# A ranked series of nanobody mutants against a HEAT repeat protein

The nanobody covered a mostly helical surface of its target, a HEAT repeat domain-containing protein. At the center of this patch, a proline and an isoleucine offered nonpolar surface beside a histidine and an aspartate, with the N-terminal loop at one edge.

Target sequence: MHWSLSERNNMDRPERSEFDSVDPAPPSENKDIVSLRTSLCNEKERMFLRMRALFSLRNIGGKEAVDALAAAFESDSALLKHEIAYVMGQMQDSSAVPHLIDRLADMNEDVMVRHEAAEALGAIGDRVAMATLEEYVNDESVVVAESCEVAIDLLDYVSSKRLDYSQ

Starting nanobody: QVQLQESGGGLVQAGGSLRLSCAASGFTVSTYFMGWYRQAPGKEREFVAWILPSGATVYADSVKGRFTISRDNAKNTVYLQMNSLKPEDTAVYYCARDNWGSVTGDLYWGQGTQVTVSS

Here is the predicted structure of the unmutated complex.
Amino acid sequence: MHWSLSERNNMDRPERSEFDSVDPAPPSENKDIVSLRTSLCNEKERMFLRMRALFSLRNIGGKEAVDALAAAFESDSALLKHEIAYVMGQMQDSSAVPHLIDRLADMNEDVMVRHEAAEALGAIGDRVAMATLEEYVNDESVVVAESCEVAIDLLDYVSSKRLDYSQ
Amino acid sequence: QVQLQESGGGLVQAGGSLRLSCAASGFTVSTYFMGWYRQAPGKEREFVAWILPSGATVYADSVKGRFTISRDNAKNTVYLQMNSLKPEDTAVYYCARDNWGSVTGDLYWGQGTQVTVSS
Repeated sequence: MHWSLSERNNMDRPERSEFDSVDPAPPSENKDIVSLRTSLCNEKERMFLRMRALFSLRNIGGKEAVDALAAAFESDSALLKHEIAYVMGQMQDSSAVPHLIDRLADMNEDVMVRHEAAEALGAIGDRVAMATLEEYVNDESVVVAESCEVAIDLLDYVSSKRLDYSQ
Repeated sequence: QVQLQESGGGLVQAGGSLRLSCAASGFTVSTYFMGWYRQAPGKEREFVAWILPSGATVYADSVKGRFTISRDNAKNTVYLQMNSLKPEDTAVYYCARDNWGSVTGDLYWGQGTQVTVSS
């Protein structure tokens, strides 16, 4: 989110794994964010092609790409929304944080999406999400509750490691 | 046309309370990320609070436990209840809409309302 992003981006981040994973779809060679958003948000488009747009947006990065990804949280597809939250965690851009908080806090949202939003908040590492994660750590859905617990522990681990390193 | 009108600022003694209002027109507040920001003289504008479409709220550390953001969807209005005010809270307070529903992501700001907390 651009009006408070600089304050949030001064934090240490969780480390990325050195092992590459294989994406479910190769990123689209199209780099135009507006057309990628159109493809991603098209409920009649084949899921594979929507995912190609999704991974291209992830690779482009930045607030504009995050905003385009977030537009597709209106999708009927829990699978697509799960992948959006997942790649937002990979991007580690604090502008995704309010979108992920909104998904986790929506009790009408599919638990598949809510739990991934919690994990993505942990992966991004912005402690502004801490109060929200604590609110849902006892969620009725076990997978949401456990995802919040892991995300809280990750946020605390990064803070403890940073303090230890400073000595 | 999108418009945000803040009101409710004023002069208050430390320890006192104020309630700010942000009346919105041209859009529905419950479908957007709405927030309050503040700017003290000579300082950059800083985040105070968000209220999200789901109803979730987020606060800056400096105001947690003292400030409460809320909205009244029937009046299309966002509020900031400020309790236990401190001189450090002195600033112009701005209501903001995050335009995340568009690819530009532009913020819309109100005109601001002055809050002055005397010691």

All structures and binding effects here were computed, and they would need to be confirmed by experiment. Residues are numbered sequentially along each chain, not by an antibody scheme.

In the starting model, the binder's CDR2 lay along target I101 and D102, while binder F33 and W100 rested against target P98 and H99. Each mutant was built on and compared with the template, meaning the best design up to that point.

## L52Y and S54Y

Placing two tyrosines in CDR2, L52Y and S54Y, was disfavored by the calculation. Binder L52 had packed against target I101 and D102, and binder S54 had hydrogen-bonded to that aspartate. The mutant could not be placed reliably, so crowding by the larger rings was only a possible explanation. The starting design remained the template.

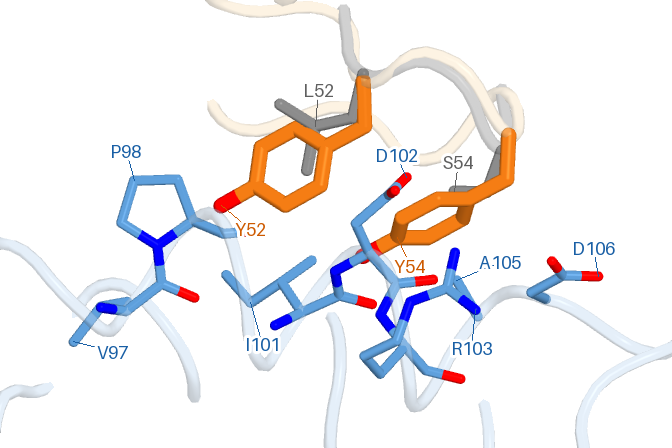
L52Y and S54Y are laid onto the template's pose near target I101, D102 and A105, with old side chains gray, new ones orange and target residues blue. In every panel, a dashed line is a polar contact in that particular model; the description keeps to bonds found in a majority of the models.

## W50I, L52Y and P53N

Computed binding went down with W50I, L52Y and P53N. In the template, binder W50 lay against target W3 and P98, while binder L52 and P53 both met target D102. No dependable pose emerged, and the loss of the broad indole surface could not be separated from the other changes. The edits were dropped.

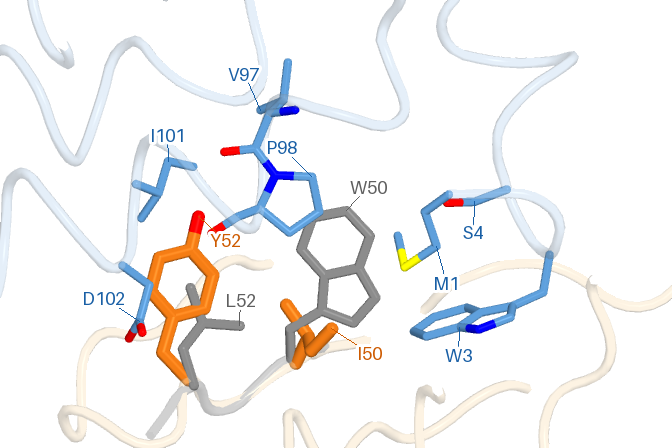
W50I and L52Y are overlaid on the template's pose beside target W3, P98, I101 and D102.

## F33Y

The CDR1 edit F33Y was predicted to be beneficial. Like phenylalanine, tyrosine rested on target P98 and H99, but it also hydrogen-bonded to H99 and reached target D102. The hydroxyl probably supplied a polar partner without sacrificing ring packing. Elsewhere, binder W100 traded target P98 for A70, and binder V103 met target V34. This mutant became the template.

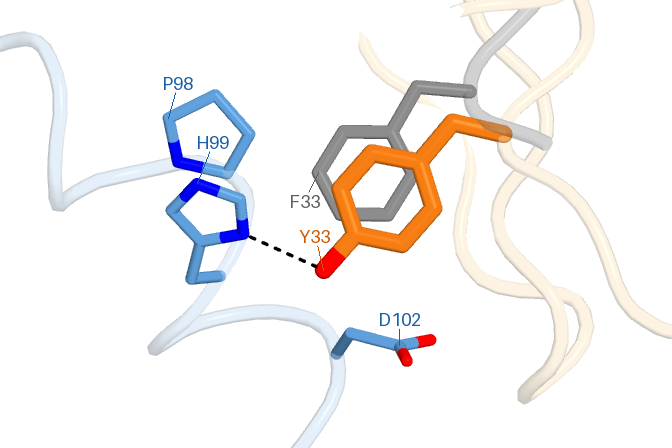
F33Y is shown with target P98, H99 and D102.

## P53K, G101L and V103G

The calculation favored the combination of P53K, G101L and V103G. The binder shifted, and its K53 formed a backbone hydrogen bond with target D102, which proline had only grazed. Binder L101 lost glycine's backbone bond to target R37 and settled against target L5, R8 and S95. Binder position 103 let go of target V34, and binder W100 left target A70 and H99. No single edit could be credited amid these exchanges, and all three were carried forward.

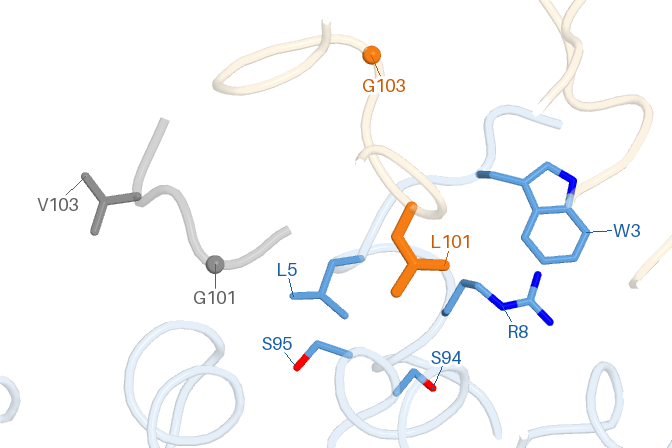
G101L and V103G are shown near target L5, R8 and S95, with the old binder laid onto the new pose.

## L101P and G103V

With L101P and G103V, computed binding went up. The pose moved again: binder P101 gave up the leucine's contacts and recovered the backbone hydrogen bond to target R37, while the restored valine brushed target V34 and R37. Binder W100 returned to target A70 and H99 and gained a hydrogen bond to the backbone of target D67. Proline may have restrained CDR3 in a shape that seated the tryptophan, although its effect was not isolated. Both edits entered the template.

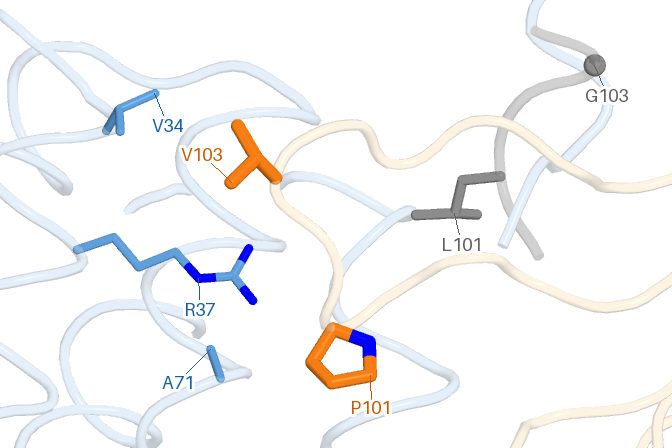
L101P and G103V appear with target V34, R37 and A71, with the old binder superimposed on the new pose.

## K53R and L107F

Together, K53R and L107F were predicted to be beneficial. Arginine preserved the lysine's salt bridge with target E74 and its backbone hydrogen bond to target D102. Binder F107 packed against target M1, which leucine had scarcely reached. Aromatic rings pair well with methionine, making this a plausible source of the gain, though the arginine may also have contributed. Both were kept.

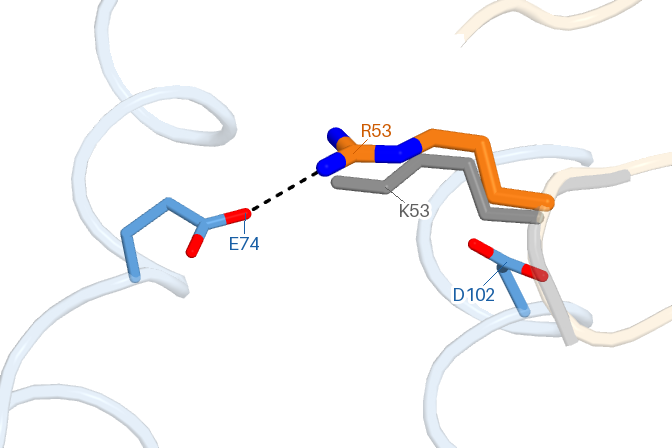
K53R is shown with target E74 and D102.

## S102R

The CDR3 edit S102R was predicted to be roughly neutral. Serine and arginine alike made only glancing contact with target R37. The position probably lay too far toward the rim for the added size and charge to matter, and the template kept serine.

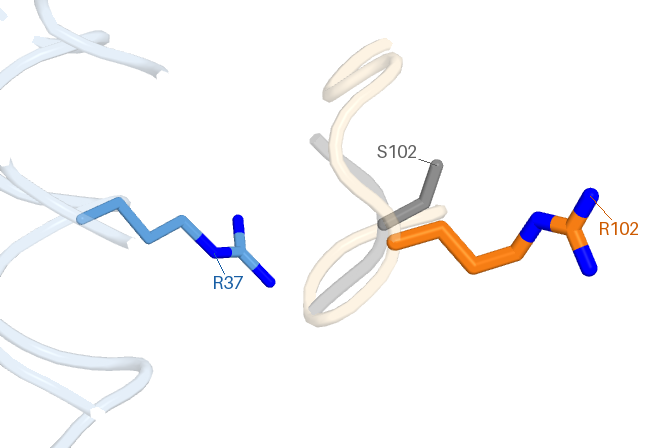
S102R is shown beside target R37.

## R53F, V58M and S102E

Computed binding fell sharply with R53F, V58M and S102E. In the template, binder R53 paired with target E74, binder V58 touched target I101, and binder S102 skimmed target R37. Phenylalanine could not supply a salt bridge, but without a trustworthy pose the cost could not be assigned to any one edit. None was retained.

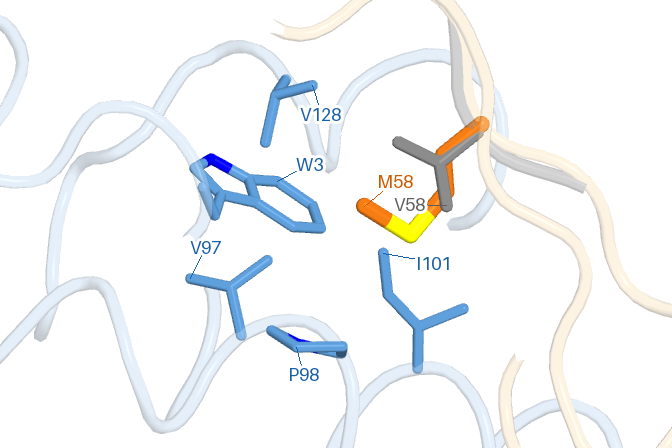
V58M is laid onto the template's pose near target P98, I101 and V128.

## Y33V and P101A

The pair Y33V and P101A was strongly disfavored by the calculation. Valine lacked the ring and hydroxyl with which binder Y33 had engaged target P98, H99 and D102. Alanine may also have loosened the loop where binder P101 had made its backbone bond to target R37. The mutant's placement was too uncertain to check either idea, and the template stood.

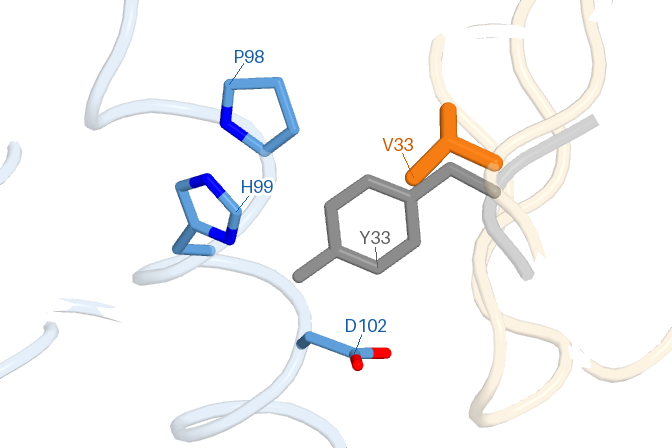
Y33V is shown with target P98, H99 and D102.

## L52I and S54T

The edits L52I and S54T were predicted to be highly deleterious. Isoleucine stayed against target P98 and D102 but lost target I101. Threonine lost serine's hydrogen bonds to target D102 and most of its packing against target A105 and D106. Binder R53 exchanged its backbone bond to target D102 for a salt bridge and approached the like-charged target R103. Both new side chains branch next to the backbone, which may have spoiled a close fit. The template was unchanged.

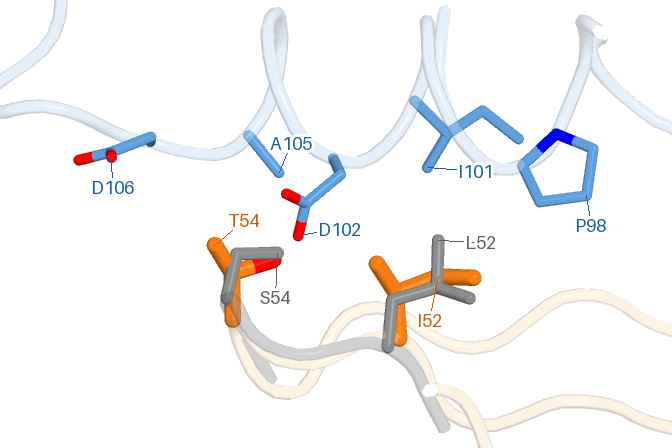
L52I and S54T are shown against target P98, I101, D102, A105 and D106.

## L52N and F107R

Introducing L52N and F107R sent computed binding far down. Binder L52 had covered target P98, I101 and D102, and binder F107 had rested on target M1. Polar or charged replacements presumably suited these largely nonpolar contacts poorly, though no reliable pose was available to show it. Neither edit was kept.

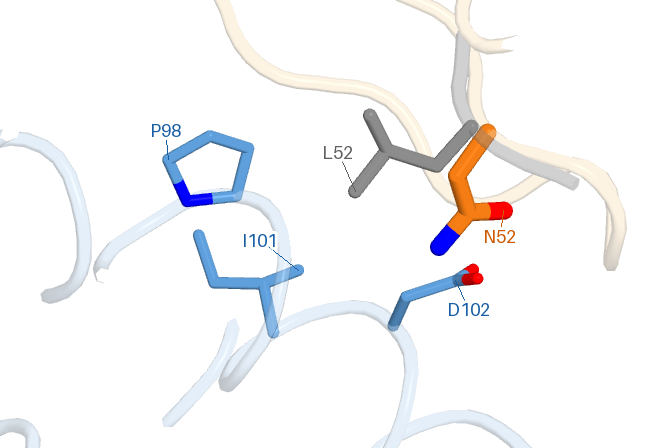
L52N is overlaid on the template's pose beside target P98, I101 and D102.

## Y33F, S102G and V103G

The calculation heavily disfavored Y33F with S102G and V103G. Binder F33 kept its packing but lost the hydrogen bond to target H99, consistent with the earlier preference for tyrosine. The backbone bond to target R37 passed from binder P101 to G102, and binder G103 only brushed target R37 and D67. Binder W100 also lost its hold on D67. Adjacent glycines may have made CDR3 too flexible, but V103G had appeared in a favored mutant and could not simply take the blame. The template stayed as it was.

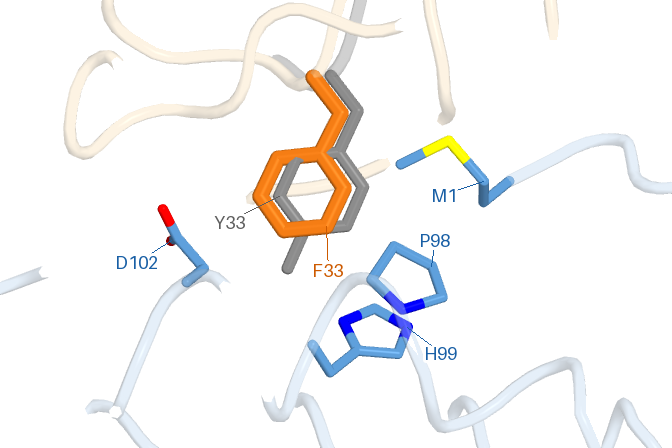
Y33F is shown with target P98, H99 and D102.

## S54N, V103D and D106I

A large drop in computed binding followed the binder edits S54N, V103D and D106I. Asparagine replaced serine's bonding and packing with a hydrogen bond to the backbone of target D102, and binder R53 lost its own backbone bond to that residue. Binder D103 lost valine's contact with target R37, while binder I106 lost a faint contact with target H2. Binder D98 gained a salt bridge with target K63 but sat near the like-charged target D67. Disruption around target D102 was one plausible cause, and the edits were set aside.

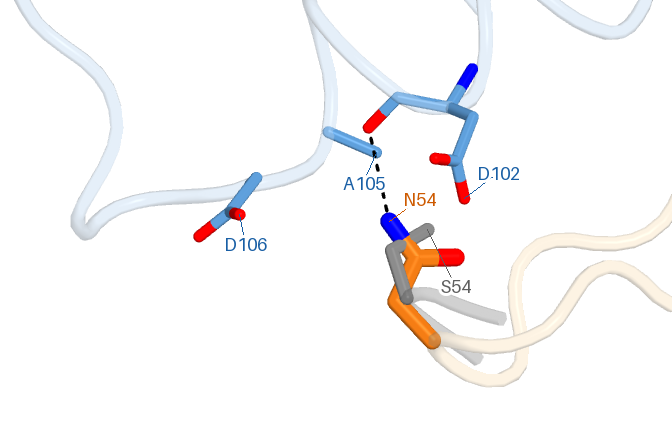
S54N is shown with target D102, A105 and D106.

## V58W

On its own, V58W was predicted to be strongly deleterious. Valine had packed against target I101, whereas tryptophan lay against target P98 and V128. The larger side chain apparently found new surface at the expense of a better fit, so valine stayed in the template.

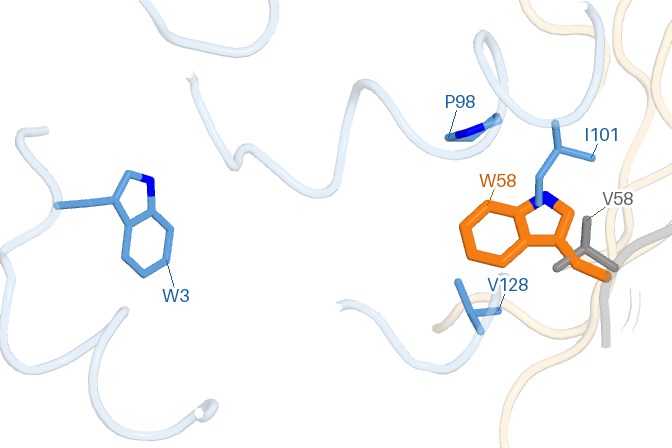
V58W is shown among target W3, P98, I101 and V128.

## V58F

Computed binding went down steeply with V58F. Phenylalanine contacted target W3 and P98 and, like tryptophan, lost target I101. The two single edits suggested that this site accommodated a compact side chain better than an aromatic ring. The edit was not adopted.

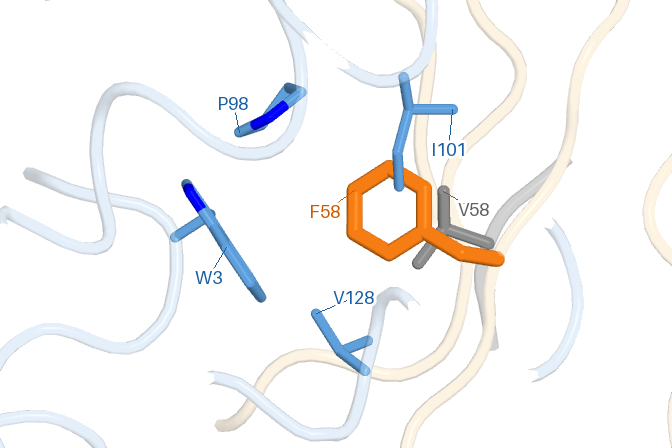
V58F is shown among target W3, P98, I101 and V128.

## Final design: F33Y, P53R, G101P and L107F

The best design was the template reached with K53R and L107F. The calculation favored it over the start by a wide margin and modelled its interface with confidence.

Final nanobody: QVQLQESGGGLVQAGGSLRLSCAASGFTVSTYYMGWYRQAPGKEREFVAWILRSGATVYADSVKGRFTISRDNAKNTVYLQMNSLKPEDTAVYYCARDNWPSVTGDFYWGQGTQVTVSS

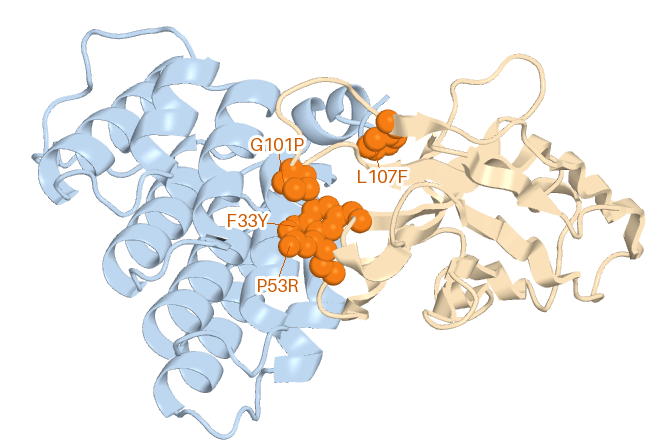
The whole final complex is shown with the target pale blue, the binder pale orange and the side chains that differ from the start as orange spheres.

The predictions favored a binder closely fitted to target P98, H99, I101 and D102. Binder position 33 did best with tyrosine, whose ring packed while its hydroxyl could bond to target H99. In CDR2, the favored set was aromatic W50, aliphatic L52, small hydrogen-bonding S54 and compact V58, with a positive side chain at 53 facing target E74. In CDR3, it was W100 seated among target D67, A70, A71 and H99, binder P101 and V103 beside target R37, and aromatic F107 on target M1.

The clearest changes to avoid were aromatic rings at binder position 58. With less certainty, because the edits came in groups, the predictions also disfavored replacing binder L52, enlarging S54, putting charges at 103 or 107, and placing consecutive glycines at 102 and 103.